Shaping a nanobody against a helix-hairpin-helix protein

The surface this nanobody covers is built around a glycine-containing hairpin loop and the helices on either side of it, offering exposed backbone, charged side chains and a few nonpolar patches. It belongs to a helix-hairpin-helix domain-containing protein from Mammaliicoccus sciuri. Every structure and every binding outcome described here is a computational prediction, not a measurement.

Target sequence: MPSVNTNQSTNDKVEVNINTGDKSEIEKLPGIGPSKADAILHYRETNGEFKTVDDLKKVKGFGDKTVESLKDFIVLN

Starting nanobody (VHH): QVQLVESGGGLVQPGRSLRLSCAASGYTISDNAMAWYRQAPGKQRELVASINRYGNAYYADSVKGRFTISRDNGKNTVYLQMNSLKPEDTAVYYCNVGDDDYWGQGTQVTVSS

Computed backbone of the complex, before any changes:
């Protein structure tokens, strides 16, 4: 079975593209469940692509602390 | 209505193990990500481990290989097994629901050398 570290990347190895990822891909982000994943998808559909990681602060439920905790895991394009 | 209750903390010697539990009531954890955070005096709260509803786990580098997050959806409980404890693991440990700002009151872990 998978070793202890199979999907336990350091902060710099977990990379989720929030502009292209589907719901289950977005849920790979630490601490992100289905409601926050839906909020990202909804924002993307209604407002277009995220241009910076800080644009996540515009998503309902995403405050400064949440966005800061995710910065190392997010890629854009 | 929603309650997260952490338990299992305590004072232990370096190299020992503790198992933390977080029992949820008023909220069904099986549909969400769950996480453990910790905060040492004078420091910012940091993510220790998380587990999404699909079972994918993330660990901070400082605990990788020593800590294991797991969940028992039937008991509506998430666990943190902490092995090979070090003094730098001393902190208040908090359980958190990923989609919401539900937090427990925390459980103190003190590793005294």
């Amino acid at each position: 079975m998978p070793s202890v570290n199979t999907n336990q990347s350091t902060n710099d190895k977990v990379e989720v593209n929030i502009n292209t990822g589907d719901k289950s891909e977005i849920e790979k982000l630490p601490g992100i469940g289905p409601s926050k994943a839906d909020a990202i998808l909804h924002y993307r559909e209604t407002n277009g692509e995220f241009k910076t990681v800080d644009d996540l602060k515009k998503v309902k439920g995403f405050g400064d602390k949440t966005v800061e905790s995710l910065k190392d895991f997010i890629v854009l394009n | 209505q929603v309650q997260l209750v952490e338990s299992g903390g305590g004072l232990v010697q370096p190299g020992r193990s503790l198992r933390l539990s977080c029992a949820a009531s008023g909220y069904t954890i099986s549909d969400n990500a769950m996480a453990w955070y910790r905060q040492a005096p004078g420091k910012q709260r940091e993510l220790v481990a998380s587990i999404n509803r699909y079972g994918n786990a993330y660990y901070a580098d400082s605990v990788k290989g020593r800590f294991t997050i797991s969940r028992d959806n039937g008991k509506n409980t998430v666990y943190l097994q902490m092995n090979s404890l070090k003094p730098e693991d001393t902190a208040v440990y908090y359980c958190n629901v990923g989609d919401d700002d539900y937090w427990g009151q925390g459980t103190q872990v003190t590793v005294s050398s």

Residues are numbered sequentially along each chain, without an antibody numbering scheme. Mutations are always in the binder, whose variable loops are CDR1, CDR2 and CDR3. Each mutant is made from, and compared with, the current lead, which at first is the starting design.

1. Problem: Is the Y59->F mutant, altered in CDR2, predicted to bind more strongly or more weakly than the current lead? Solution: Neither; it is about on par, and is not kept. Y59 rests against target Q8. Phenylalanine, which lacks the hydroxyl, finds no steady partner, and the pose shifts. The Q8 contact therefore seems dispensable.

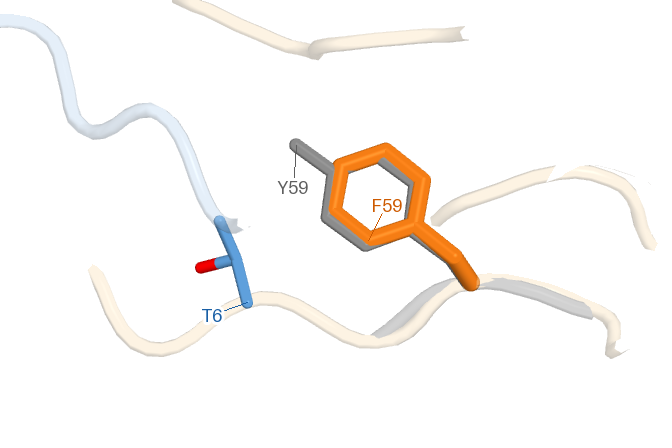
Y59->F near target T6, with the old binder laid onto the new pose; in close-ups the old side chain is gray, the new one orange and target residues blue. In every panel, a dashed line is a polar contact in that particular model; the text follows the consensus of the predictions, so the two can differ.

2. Problem: Does D31->Y, in CDR1, leave predicted binding unchanged? Solution: Yes, essentially, and the current lead stays. Although the pose shifts, both the small acid and the large aromatic ring only graze target P34. This position appears too peripheral for extra bulk to help.

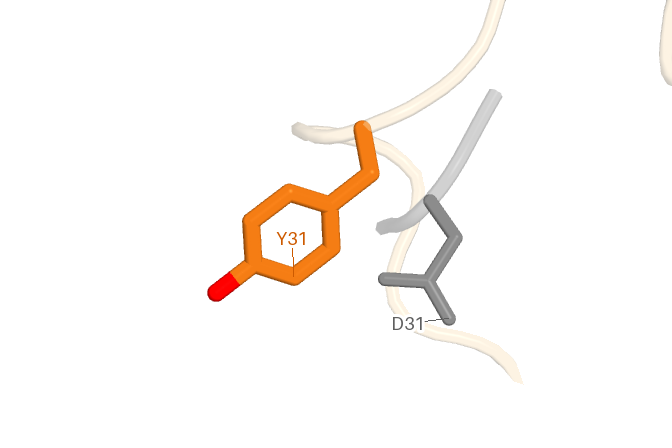
D31->Y, with no target residue close enough to be drawn.

3. Problem: Which word suits the predicted binding of the CDR2 mutant A57->L, stronger or weaker? Solution: Stronger, and it becomes the current lead. Neither alanine nor leucine touches the target steadily, but binder Y54 gains a hydrogen bond to target E27. Leucine may act indirectly by settling the loop, though its own contacts do not explain the gain.

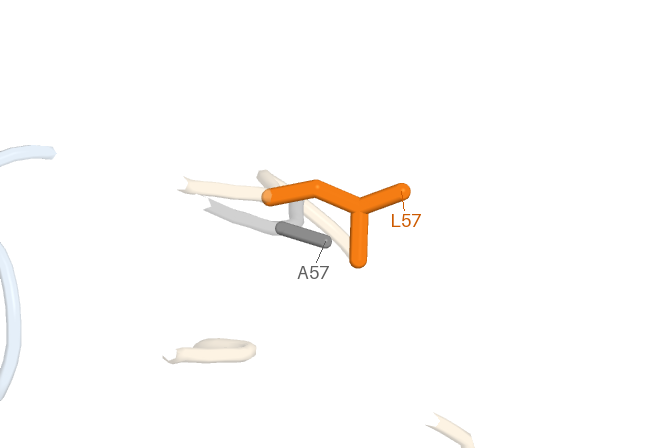
A57->L, with no target residue near enough to show.

4. Problem: Does pairing Y58->S in CDR2 with D99->E in CDR3 reduce predicted affinity? Solution: Yes, it seems to fall, and both mutations are dropped. Y58 lies against target P30 and F73, whereas serine reaches only P30. D99 hydrogen-bonds to the backbone of target G33, S35 and K36, at the start of a helix, where exposed NH groups typically welcome a carboxylate. The longer glutamate still lies against G33 but bonds only to S35. The pose shifts, and binder S50 gains a bond to the target G31 backbone. Either mutation could cause the loss.

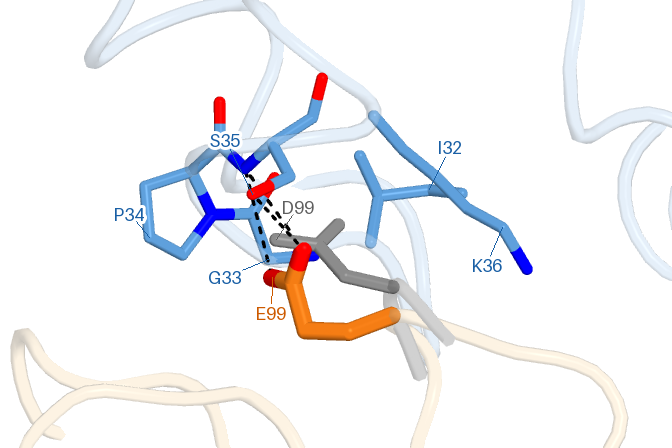
D99->E with target I32, G33, P34, S35 and K36.

5. Problem: Would Y54->G in CDR2, together with D99->L, disrupt binding in the model? Solution: Yes, severely, so the current lead stands. No reliable pose emerges. Glycine removes the ring that covered target S24 and E27 and hydrogen-bonded to E27, while leucine's side chain cannot accept the backbone hydrogen bonds that aspartate did. Both are plausible causes, and this mutant cannot separate them.

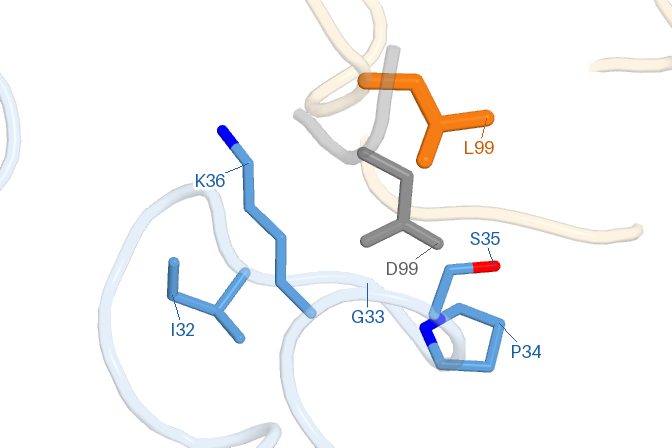
D99->L with target I32 through K36, the mutant laid onto the earlier design's pose.

6. Problem: Is Y54->F alone expected to make a stronger or a weaker binder? Solution: Neither; it roughly matches the current lead and is set aside. Phenylalanine gives up the hydrogen bond to target E27 but still covers S24 and E27. The hydroxyl looks optional, which also casts doubt on that bond as the reason A57->L helps.

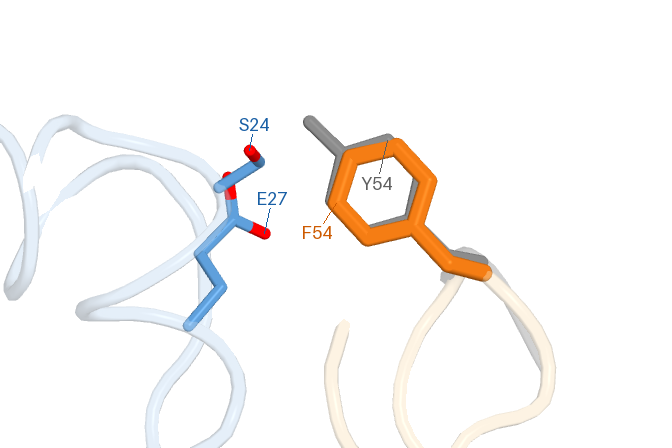
Y54->F beside target S24 and E27.

7. Problem: Does D101->N, in CDR3, leave modelled binding where it was? Solution: Yes, about the same, and the current lead is retained. Neither residue makes a lasting target contact, so removing this negative charge seems to matter little.

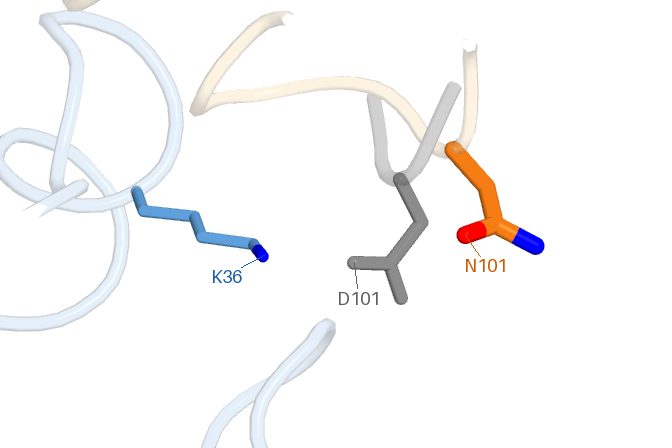
D101->N with target K36.

8. Problem: Stronger or weaker: which describes the predicted binding of D99->G? Solution: Neither; it is about equal, and is not carried forward. The aspartate's bonds to target G33, S35 and K36 vanish, as does the bond from binder G98 to K36. In their place, the backbones of binder G99 and G98 bond to those of target G31 and G33 respectively, and binder S50 bonds to the G31 backbone. Glycine's flexibility apparently lets the loop grip the hairpin another way.

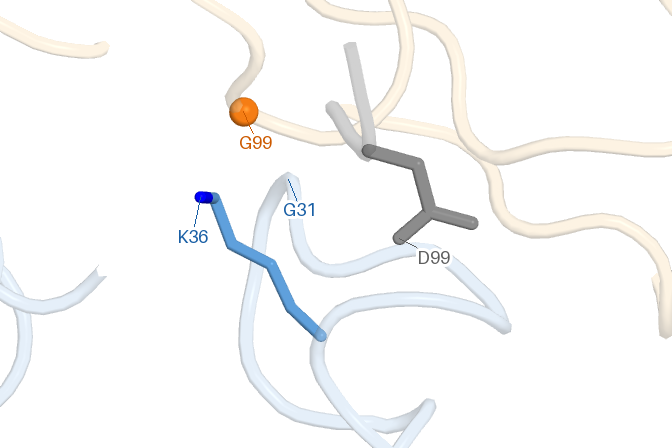
D99->G with target G31 and K36, the old binder laid onto the new pose.

9. Problem: Does R53->L, in CDR2, lower the computed affinity? Solution: Yes, sharply, and the mutant is discarded. R53 forms a salt bridge with target E27 and leans on P34, despite the like charge of target K23 nearby. With leucine, the model finds no dependable pose. Arginine appears to be an anchor that a shorter, nonpolar side chain cannot replace.

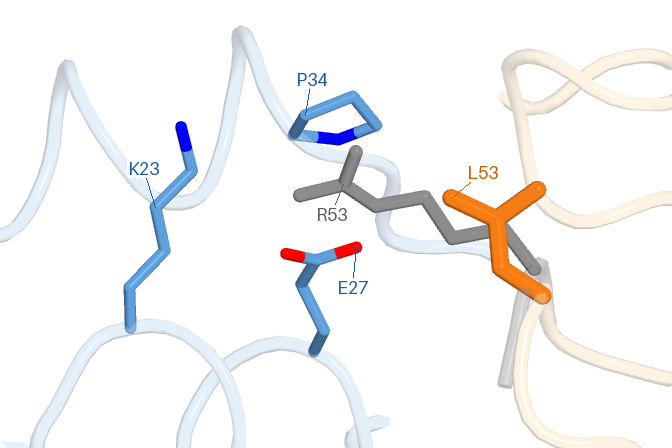
R53->L with target K23, E27 and P34, the mutant laid onto the earlier design's pose.

10. Problem: Would combining Y54->F and N56->F, both in CDR2, disrupt predicted binding? Solution: No, it enhances it, and both mutations enter the current lead. F54 again covers target S24 and E27 without the hydrogen bond. N56 only brushed target K28, whereas F56 settles against it; lysine's long hydrocarbon stem is a good partner for a ring. Since Y54->F alone was neutral in the same background, N56->F probably supplies the gain.

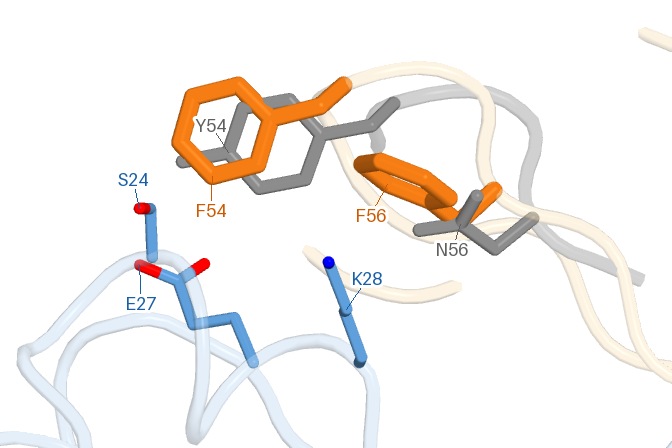
Y54->F and N56->F with target S24, E27 and K28.

11. Problem: Is the CDR2 mutant S50->N modelled as a stronger or a weaker binder? Solution: Stronger, making it the current lead. Serine hardly reaches target P30 and G31. Asparagine sits against P30 and hydrogen-bonds to the G31 backbone. Its longer reach and polar amide seem well matched to a hairpin whose glycine leaves the main chain accessible.

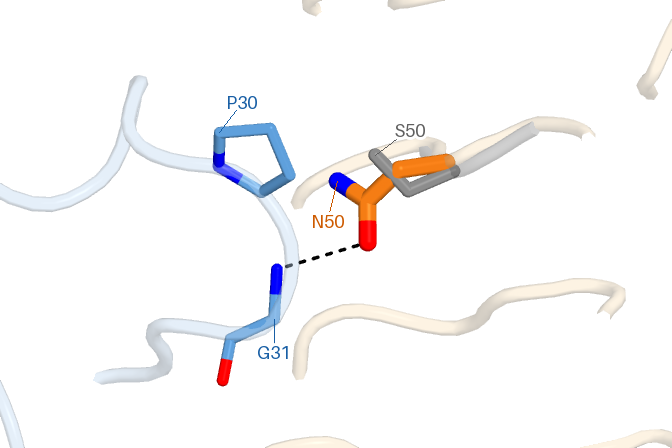
S50->N beside target P30 and G31.

12. Problem: Does R53->K leave predicted binding unchanged? Solution: No, it drops steeply, and R53 stays. Lysine preserves the salt bridge to target E27 but loses arginine's packing against E27 and P34. The pose shifts: binder A33 leaves target G31, binder N52 trades the backbone of E27 for that of K28, and binder G98 releases K36. New contacts from binder F54 to K28 and D100 to S35 evidently do not compensate. Positive charge alone seems insufficient; arginine's length and flat guanidinium group may hold the loop in register.

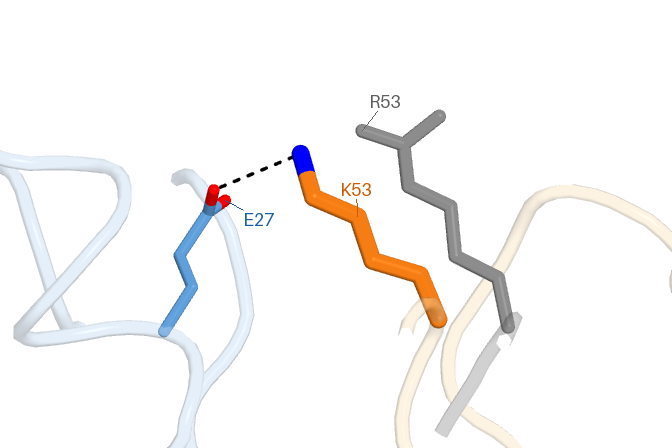
R53->K with target E27, the old binder laid onto the new pose.

13. Problem: Pick the word for the expected binding of D31->N: stronger or weaker? Solution: Neither; it is about level, and the current lead remains. Asparagine skims target P34 just as aspartate does, suggesting that charge here matters as little as size.

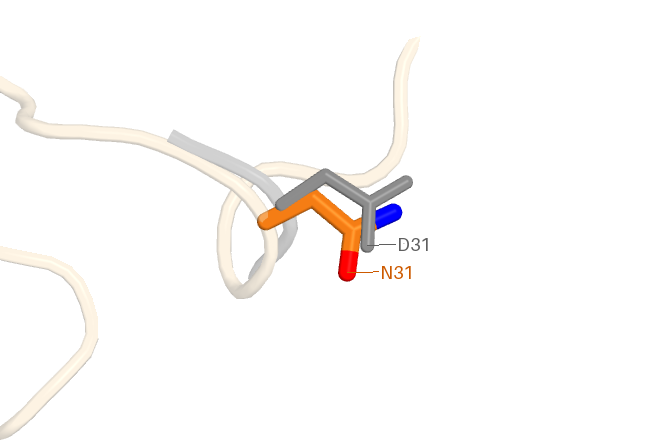
D31->N, with no target residue within drawing range.

14. Problem: Does D31->Y together with D99->H reduce predicted affinity? Solution: Yes, greatly, and neither is kept. No convincing pose is found. D31 only skirted target P34, but D99 was bonded to the backbone of G33, S35 and K36, where a bulky, largely uncharged histidine may fit poorly. Histidine is the likelier cause, although D31->Y was tested alone only in the starting design.

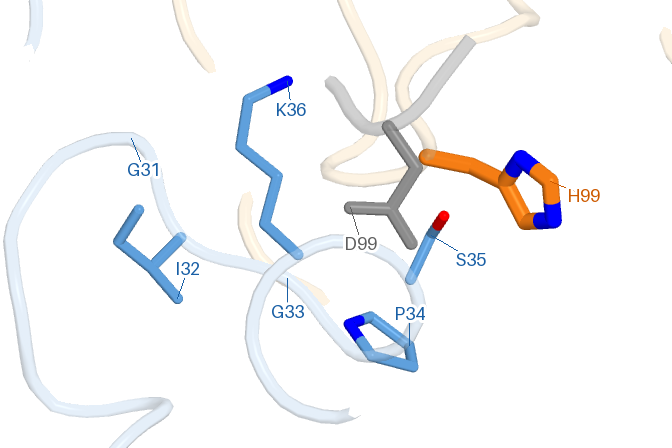
D99->H with target G31, I32, G33, P34, S35 and K36.

15. Problem: Would F56->S with D99->A disrupt the modelled binding? Solution: Yes, badly, so the current lead holds. F56 now lies against target V14 as well as K28, and serine keeps neither contact. Alanine loses aspartate's backbone bonds and ends up against target F62 in a shifted pose. Binder Y37 and L47 meet target S69 and F73, but binder Y58 leaves P30 and G98 leaves K36. With both sites altered, the blame cannot be divided.

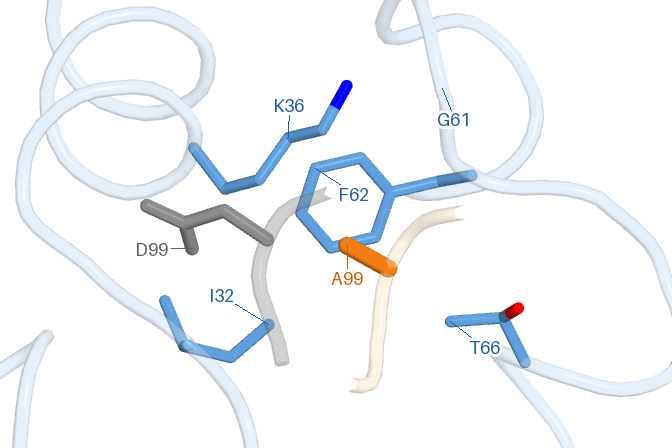
D99->A with target I32, K36, G61, F62 and T66, the old binder laid onto the new pose.

16. Problem: Is Y58->A predicted to bind more strongly or more weakly? Solution: More strongly, and it becomes the current lead. Tyrosine presses on target P30 and F73, while alanine only brushes these, V14 and K28. However, binder framework residue L47 now packs against F73, and binder N52 against E27. Removing the ring may let neighbours sit closer. Serine at 58 was tried only alongside D99->E, in an earlier background, so its own effect remains unknown.

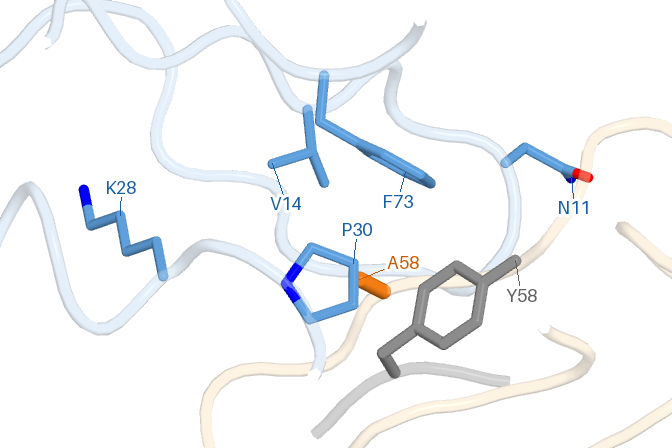
Y58->A with target N11, V14, K28, P30 and F73.

The best design overall carries S50->N, Y54->F, N56->F, A57->L and Y58->A. It is predicted to bind far better than the starting nanobody, with a confidently modelled interface.

Final sequence: QVQLVESGGGLVQPGRSLRLSCAASGYTISDNAMAWYRQAPGKQRELVANINRFGFLAYADSVKGRFTISRDNGKNTVYLQMNSLKPEDTAVYYCNVGDDDYWGQGTQVTVSS

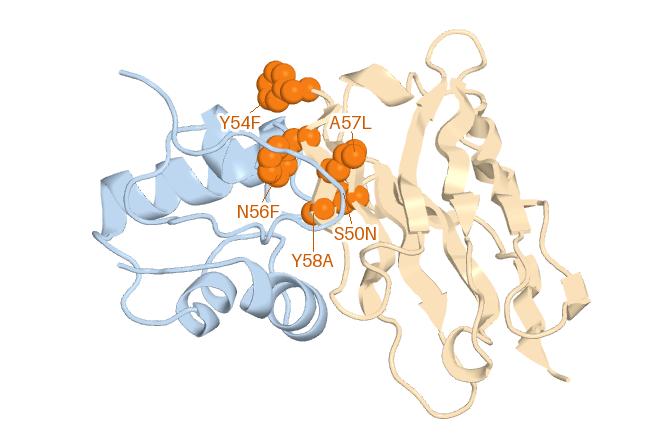
The whole final complex, with the target pale blue, the binder pale orange and side chains that differ from the start as orange spheres.

What does this target want? The predictions favor an interface carried by CDR2 and CDR3. Binder position 53 calls for arginine, pairing with target E27 and resting on P34. Aspartate at 99 suits the backbone of target G33, S35 and K36, with glycine the only substitute seen to hold level. Asparagine at 50 reaches the target G31 backbone. Aromatic rings suit 54, over target S24 and E27, and 56, against Q8, V14 and K28. Alanine is favored at 58, with binder L47 covering target P30 and F73, and leucine at 57 for unclear reasons. The substitutions tried at binder 31, 59 and 101 offer little.

The predictions argue against leucine or even lysine at 53. They also suggest avoiding glutamate, leucine, histidine or alanine at 99, and removing the ring at 54 or 56, though each of those mutations was seen only alongside another.